# Minibinder design against the Rho-GAP domain of rat unconventional myosin-IXa

Target sequence: VELSRLTSEDRAVPLVVEKLINYIEMHGLYTEGIYRKSGSTNKIKELRQGLDTDAESVNLDDYNIHVIASVFKQWLRDLPNPLMTFELYEEFLRAMGLQERKETIRGVYSVIDQLSRTHLSTLERLIFHLVRIALQEDTNRMSANALAIVFAPCILRCPDTTDPLQSVQDISKTTTCVELIVVEQMNKY

Starting binder sequence: SHRRLAQLARIGEIRAETADPNRRKQIQAFVPAYYGLEIDVFDESLSPEELFDKVFGEAEQVLRDN

In silico complex, binder last:
């Protein structure tokens, strides 16, 4: 289901996103390896189906935190248009190719500003969430780099290309792009 | 198909060429996400080499099955 179908003028961020993030912030900020460890495949499938059927009725207390985190990553990955969009993918990569760090940061944020309201608001919610997790790195062992490694493949995805070499070359840039956004938001405060 | 065989060959090259521990960690997390696999990338019961090999083995199986 496209992100725009899950939002409205009164709800810029999908209910599923708010529900999962709120739970993980309440119960998972101090969990070692949050988002890096995986949960049971059968439980992940069960929770996905429950959220797709009626997200409001799902009781997240029934699930291990790693299952919940895996479901959230998978939910992001399964968006028909990724959170940072196919349309802007090459623009993000182009910004990461700039020579000076200051130009790179400016370029990345310029591309972010081109996102639609729903994609921008949802990305913003996610980035602040990742910042909160990274601030607890001493306990959860998840740095901004570690979070970027696991989230970039979910949210900054290459358009359908048949060039495996391109995908490998992109991993460093897409990971560093997401890491840069998290770090820049951490440094603002 | 020719595309699938090319993808398998390229994966094998990446596996053989990637010696840097940090780069291996990035690939190790990326591959499951890219191919839709649920692998415990923190599985401490496996050596780093065994875990890297498991990730690639499962990815290669997906390519062969599709």
């Amino acid at each position: 289901v496209e992100l725009s179908r899950l939002t409205s003028e009164d709800r810029a961020v999908p209910l599923v996103v708010e529900k999962l993030i709120n739970y993980i912030e309440m119960h998972g900020l101090y969990t070692e390896g949050i988002y890096r460890k995986s949960g049971s495949t059968n439980k992940i499938k069960e929770l996905r189906q429950g959220l797709d059927t009626d997200a409001e009725s799902v009781n997240l207390d029934d699930y291990n935190i790693h299952v919940i985190a895996s479901v959230f990553k998978q939910w992001l990955r399964d968006l028909p248009n990724p959170l940072m969009t196919f349309e802007l993918y090459e623009e993000f990569l182009r910004a990461m190719g700039l020579q000076e760090r200051k130009e790179t940061i400016r370029g990345v944020y310029s591309v972010i500003d081109q996102l639609s309201r729903t994609h921008l608001s949802t990305l913003e919610r996610l980035i602040f969430h990742l910042v909160r997790i990274a601030l607890q790195e001493d306990t959860n062992r998840m740095s901004a780099n570690a979070l970027a490694i696991v989230f970039a493949p979910c949210i900054l995805r290459c358009p359908d290309t048949t060039d495996p070499l391109q995908s490998v070359q992109d991993i460093s840039k897409t990971t560093t792009c997401v890491e840069l956004i998290v770090v820049e938001q951490m440094n603002k405060y | 198909s020719h595309r699938r065989l090319a993808q398998l060959a390229r994966i094998g090259e990446i596996r053989a060429e990637t010696a840097d521990p940090n780069r291996r960690k990035q690939i190790q997390a990326f591959v499951p996400a890219y191919y839709g696999l649920e692998i415990d990338v923190f599985d401490e019961s496996l050596s780093p080499e065994e875990l890297f090999d498991k990730v690639f083995g499962e990815a290669e199986q997906v390519l062969r099955d599709n």

All structures and binding effects described here are computed predictions, and none has been measured.

## Variant 1: F30V+E38R+F42W

Under F30V+E38R+F42W, the binder's predicted affinity moves downward. In the parent sequence, Phe30 on helix 2 rests against the target's Pro153 and Ile171. In the following loop, Glu38 hydrogen-bonds to target Ser38 and touches Ile44, while Phe42 lies against target Arg36. The variant has no reliable modeled placement. A smaller hydrophobic group, a reversed charge and a bulkier ring arrive together, so their effects cannot be separated.

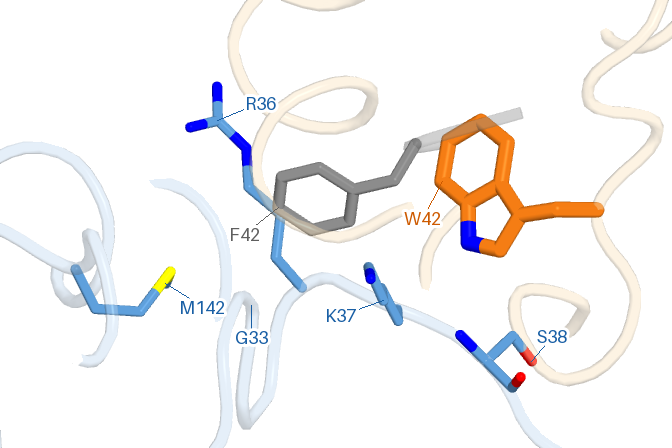
F42W near target Arg36, Lys37 and Ser38, with the variant overlaid on the parent's pose; close-ups show the old side chain in gray, the new in orange and target residues in blue. Each close-up shows one of several predicted models, with close polar atoms joined by dashes; a bond that most other predictions lack is treated as absent in the text.

## Variant 2: Q7E+R23M+K25G+Y35K

If Q7E+R23M+K25G+Y35K is introduced, the predicted verdict is impaired binding. The parent's Gln7, on helix 1, touches target Pro164. On helix 2, Arg23 hydrogen-bonds to the backbone of target Val168, Lys25 grazes Ile149, and Tyr35 has no lasting contact. Methionine cannot donate that hydrogen bond, and glycine tends to loosen helices. Either could contribute, but the model cannot place this variant with confidence.

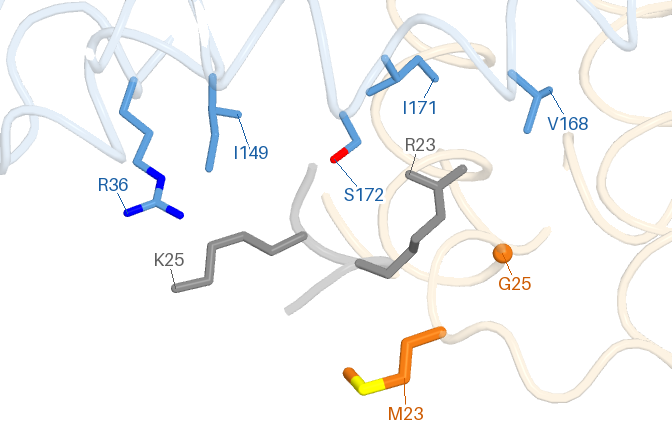
R23M and K25G overlaid on the parent's pose, near target Ile149, Val168, Ile171 and Ser172.

## Variant 3: R10Y+I27L+E38T

Once R10Y+I27L+E38T is in the sequence, expected affinity is lower. The parent's Arg10 (helix 1) and Ile27 (helix 2) only brush target Leu165 and Ile171, respectively. Glu38 has the clearest role, and a short, uncharged threonine may not reach its partners, target Ser38 and Ile44. No dependable pose emerges to support that inference.

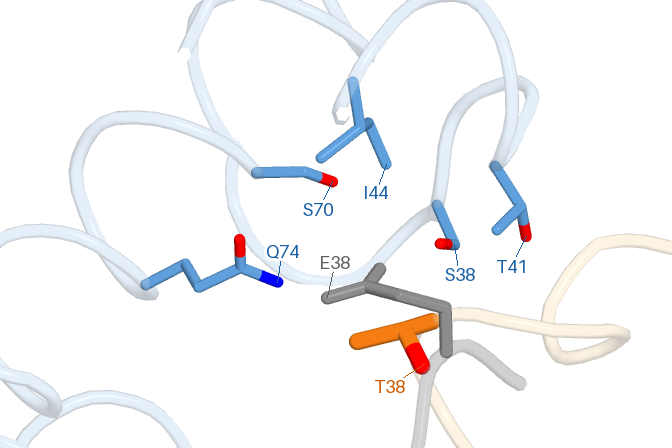
E38T overlaid on the parent's pose, near target Ser38, Ile44 and Ser70.

## Variant 4: A29Q

Looking at A29Q, the predicted binding verdict is favorable. Binder position 29, on helix 2, lies against target Ile149 as either alanine or glutamine, and the neighboring Phe30 gains contact with target Ser167. The longer side chain may settle the helix a little differently, although it finds no new partner itself. A29Q joins the parent sequence.

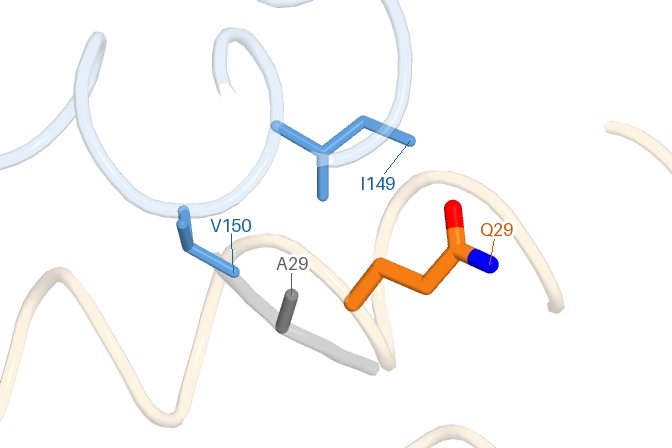
A29Q beside target Ile149 and Val150.

## Variant 5: Q7E+K25R+I27F

The binder is changed by Q7E+K25R+I27F, and enhanced binding is predicted. Where Gln7 only skims target Pro164, Glu7 sits against it. Ile27 touches target Val168, whereas the larger Phe27 also reaches Ile171. Position 25 has no steady partner before or after. Elsewhere, the binder's Glu38 gains a hydrogen bond to the backbone of target Gly39, while Arg23 loses its bond to Val168.

Fuller coverage of nonpolar surface is a plausible explanation, but no change is tested alone. All three carry forward.

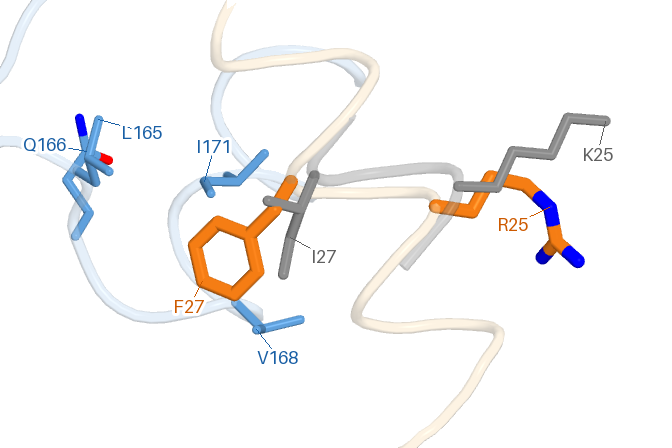
I27F and K25R, with target Leu165, Gln166, Val168 and Ile171.

## Variant 6: I11L+Q29H+E38M

For the I11L+Q29H+E38M variant, predicted affinity falls sharply relative to the parent sequence. The parent's Ile11, on helix 1, touches target Leu165, and Gln29 touches Ile149. Glu38 now hydrogen-bonds to target Ser70 and the Gly39 backbone, bonds to Ser38 through its own backbone, and leans on Ile44. Methionine lacks the carboxylate that suits this polar site. That is a likely cost, though the other changes may contribute and the variant's placement is unresolved.

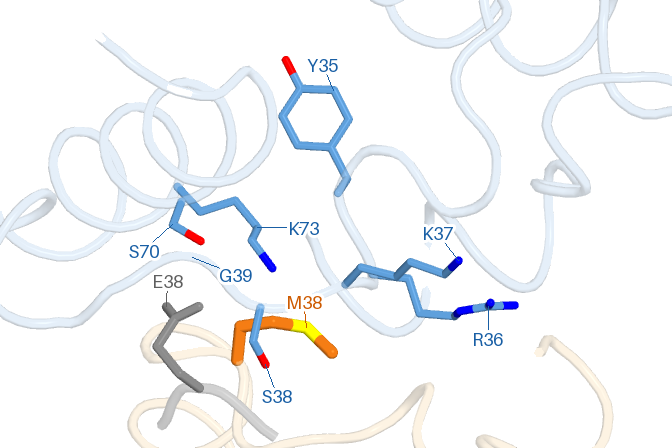
E38M overlaid on the parent's pose, near target Ser38, Gly39, Ser70 and Lys73.

## Variant 7: R10Y+F27L+A33K

Under R10Y+F27L+A33K, modeled affinity moves steeply downward. In the parent, Arg10 forms a salt bridge with target Asp163, and Phe27 covers Val168 and Ile171. Ala33, on helix 2, fits against target Val150 and Pro153 while its backbone hydrogen-bonds to Arg77. Tyrosine gives up the charge, leucine offers less surface, and lysine may crowd a snug site near a positive residue. Without a credible pose, these remain competing explanations.

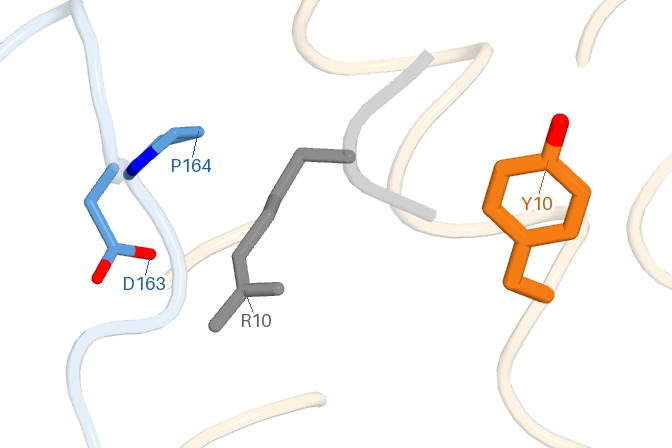
R10Y overlaid on the parent's pose, beside target Asp163 and Pro164.

## Variant 8: R15F

If R15F is introduced, the prediction is severely impaired binding. Binder position 15, on helix 1, makes no steady target contact with either side chain. Elsewhere, the binder's Ile11 gains target Pro164 and Val168, and Phe42 gains Val150. Lost are the Arg10 salt bridge to target Asp163, Ala33's contact with Val150, and the bond from Glu38's backbone to Ser38. The effect appears indirect, and the contacts do not explain its size.

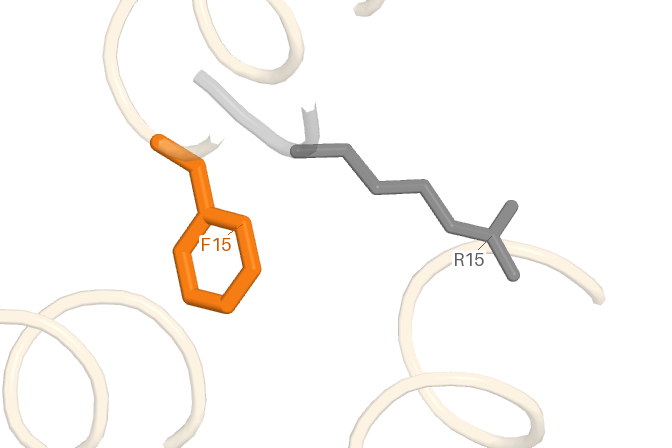
R15F with the parent overlaid on the variant's pose; no target residue is near enough to be drawn.

## Variant 9: F30N

Once F30N is in the sequence, predicted affinity is much lower. The parent's Phe30 lies among target Pro153, Leu165 and Ile171, all nonpolar. Asparagine is smaller and polar, and the model finds no convincing placement for the variant. This single change suggests that the site depends on a substantial hydrophobic side chain.

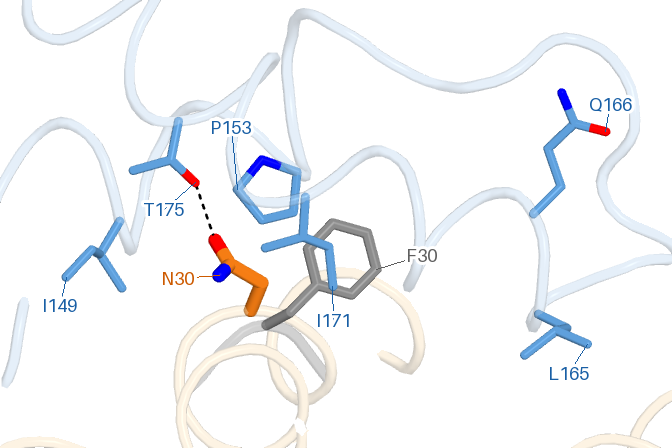
F30N near target Pro153, Leu165 and Ile171.

## Variant 10: F42I

Looking at F42I, the computed binding verdict is strongly unfavorable. The binder's Phe42 spans target Arg36, Ala146 and Ile149, whereas Ile42 keeps only Arg36. Nearby, Glu38 trades its backbone bond to target Ser38 for a side-chain bond and loses Gly39. Isoleucine is hydrophobic too, so the ring's reach and flat shape probably matter, perhaps also for seating the loop.

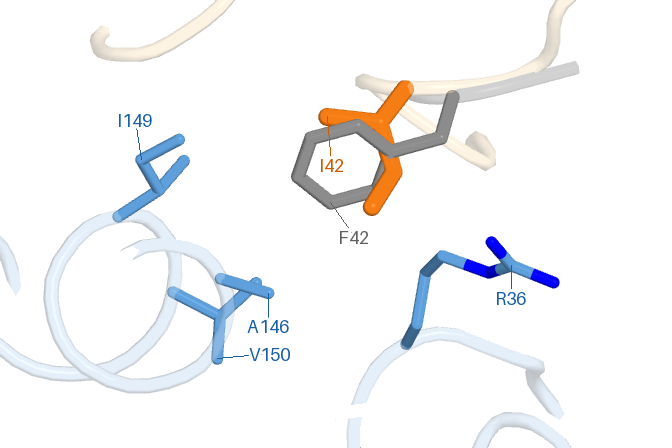
F42I with target Arg36, Ala146, Ile149 and Val150.

## Variant 11: F30L

The binder is changed by F30L, and a large impairment of binding is predicted. Leucine preserves the nonpolar character that Phe30 presents to target Pro153, Leu165 and Ile171, yet no trustworthy pose results. Taken with F30N, this suggests that the patch needs the size or shape of the aromatic ring as well as its hydrophobicity.

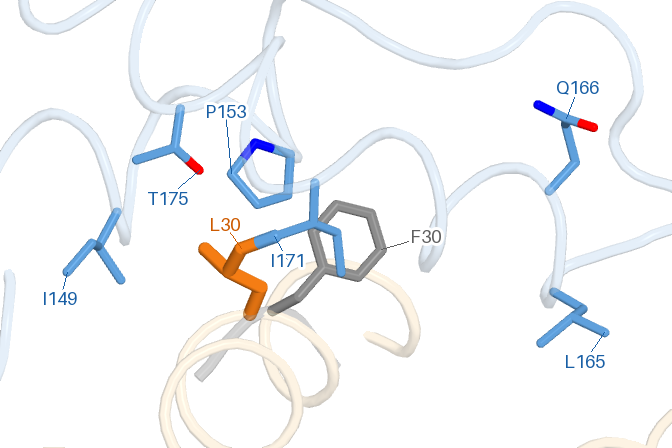
F30L near target Pro153, Leu165 and Ile171.

## Variant 12: R3M

For the R3M variant, predicted affinity rises relative to the parent sequence. Position 3, in the binder's N-terminal loop, touches target Thr161 as either arginine or methionine. A flexible, uncharged chain may serve this contact without the cost of shielding a charge from water, but the contacts themselves reveal no reason for the gain. R3M is retained.

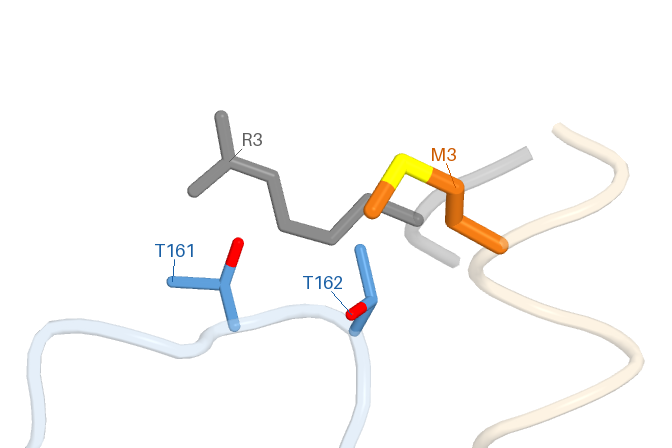
R3M beside target Thr161 and Thr162.

## Variant 13: M3R+A9L+F30N

Under M3R+A9L+F30N, expected affinity moves far downward. In the parent, Met3 touches target Thr161, Ala9 on helix 1 has no regular partner, and Phe30 meets Pro153 and Ile171. The variant cannot be placed reliably. It undoes the previous gain, and F30N already causes a large predicted loss alone, so little can be learned about A9L.

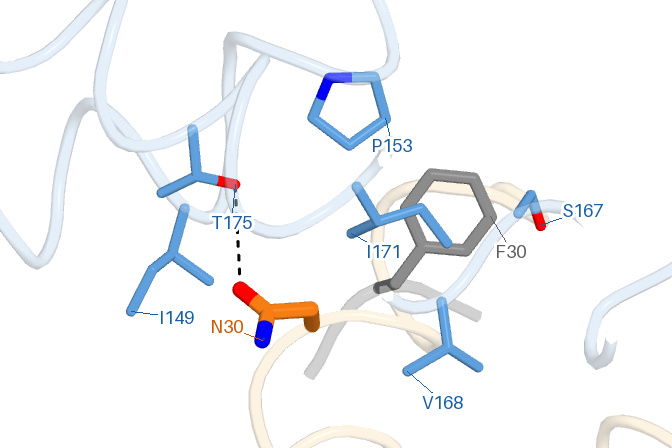
F30N near target Pro153, Val168 and Ile171.

## Variant 14: R15F+Q26A+F27I+Q29A

If R15F+Q26A+F27I+Q29A is introduced, the predicted verdict is improved binding. On helix 2, Gln26 only grazes target Ile171 and Ser172, while Ala26 sits against Ile171. Returning position 27 to isoleucine keeps target Val168 but releases Ile171, and returning position 29 to alanine keeps Ile149. Position 15 still has no steady contact.

The binder also shifts on the target. Its Ile11 gains Pro164 and Val168, Ile14 moves from Leu165 to Val168, Phe30 leaves Pro153, and Ala33 leaves Val150. Smaller side chains on helix 2 may allow a closer fit, though no change can be credited individually. R15F is strongly unfavorable alone in the earlier parent, so its effect either depends on context or is outweighed here. All four changes carry forward.

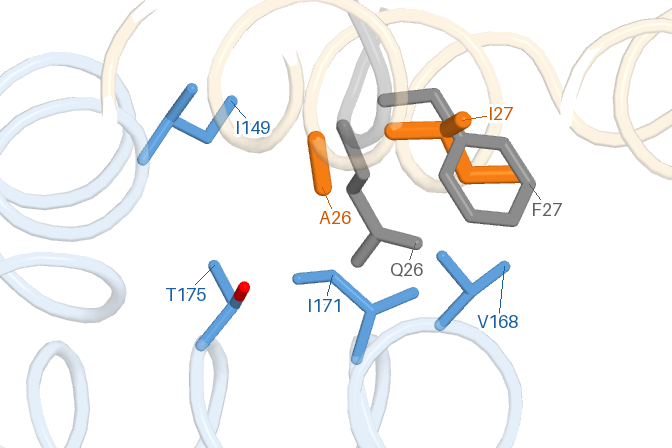
Q26A and F27I near target Ile149, Val168 and Ile171, with the parent overlaid on the variant's pose.

## Variant 15: I11T+R23E+D40I+F42E

Once I11T+R23E+D40I+F42E is in the sequence, modeled affinity is far lower. The parent's Ile11 covers target Pro164, Leu165 and Val168. Arg23 hydrogen-bonds to Ser172 and the Val168 backbone and rests on Ile171. In the binder's loop, Asp40 forms a salt bridge with target Arg36 and touches Lys37, while Phe42 spans Arg36, Ala146 and Ile149. The changes put polar groups on nonpolar surfaces and remove a hydrogen-bond donor and a matched charge. Any could be costly, and the variant has no well-defined pose.

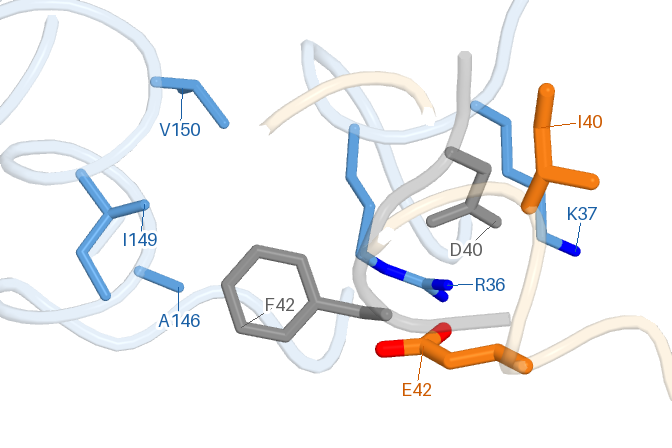
F42E and D40I overlaid on the parent's pose, near target Arg36, Lys37, Ala146 and Ile149.

## Variant 16: F30N

Looking at F30N in this parent sequence, the predicted verdict is again strongly unfavorable. The binder's Phe30 now contacts target Pro164, Ser167, Val168 and Ile171, and asparagine once more leaves the placement uncertain. The ring's partners have shifted, but the apparent need for a broad nonpolar side chain persists.

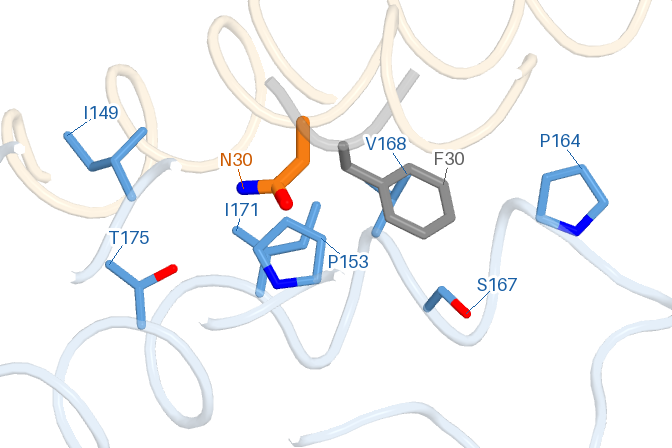
F30N near target Pro164, Ser167, Val168 and Ile171.

## The final design

The best design is variant 14: SHMRLAELARIGEIFAETADPNRRRAIQAFVPAYYGLEIDVFDESLSPEELFDKVFGEAEQVLRDN

It differs from the start by R3M+Q7E+R15F+K25R+Q26A, with positions 27 and 29 back at their original residues. Its predicted binding is far better than the start's, and its interface is modeled with confidence.

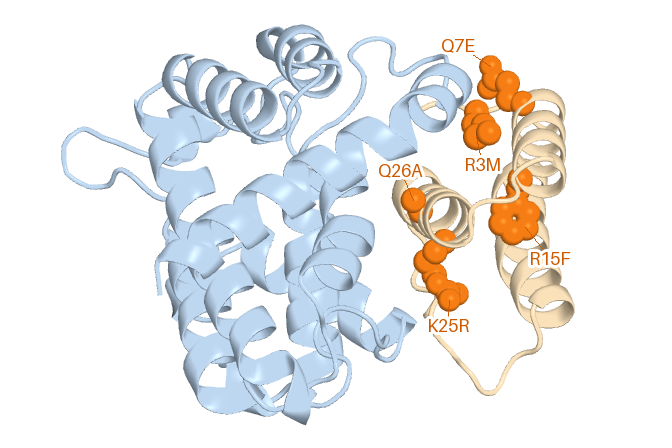
The final complex, with the target in pale blue, the binder in pale orange and side chains that differ from the start as orange spheres.

## What the predictions favor for this target

The predictions most clearly favor phenylalanine at binder positions 30 and 42. Phe30 covers the target patch around Pro164, Val168 and Ile171, and Phe42 bridges Arg36, Ala146 and Ile149. Even hydrophobic replacements, leucine at 30 and isoleucine at 42, bring large predicted losses.

Around them, the favored design places Ile11, Ile14 and Ile27 against target Val168. Small alanines at binder positions 26, 29 and 33 meet target Ile171, Ile149 and Pro153, respectively, although glutamine at 29 is favorable in an earlier parent.

Polar contacts complete the interface. The binder's Glu38 bonds to target Ser38 and Ser70, Asp40 pairs with Arg36, and Arg23 bonds to Val168 and Ser172. Every variant replacing one of these fares worse, always alongside other changes, so the case for keeping them is suggestive. Further hydrogen bonds link binder Asn22 to target Asn145, Tyr34 to the Thr161 backbone, and the Ala33 backbone to Arg77. The binder's Glu7 touches Pro164 but sits near the like-charged Asp163, so its charge is not an established benefit.

The predictions argue against shrinking either phenylalanine, placing polar groups on the nonpolar patches, or removing the loop's acidic residues. They also caution against treating positions away from the target as free to change, since R15F alone causes a large predicted loss without any steady contact of its own.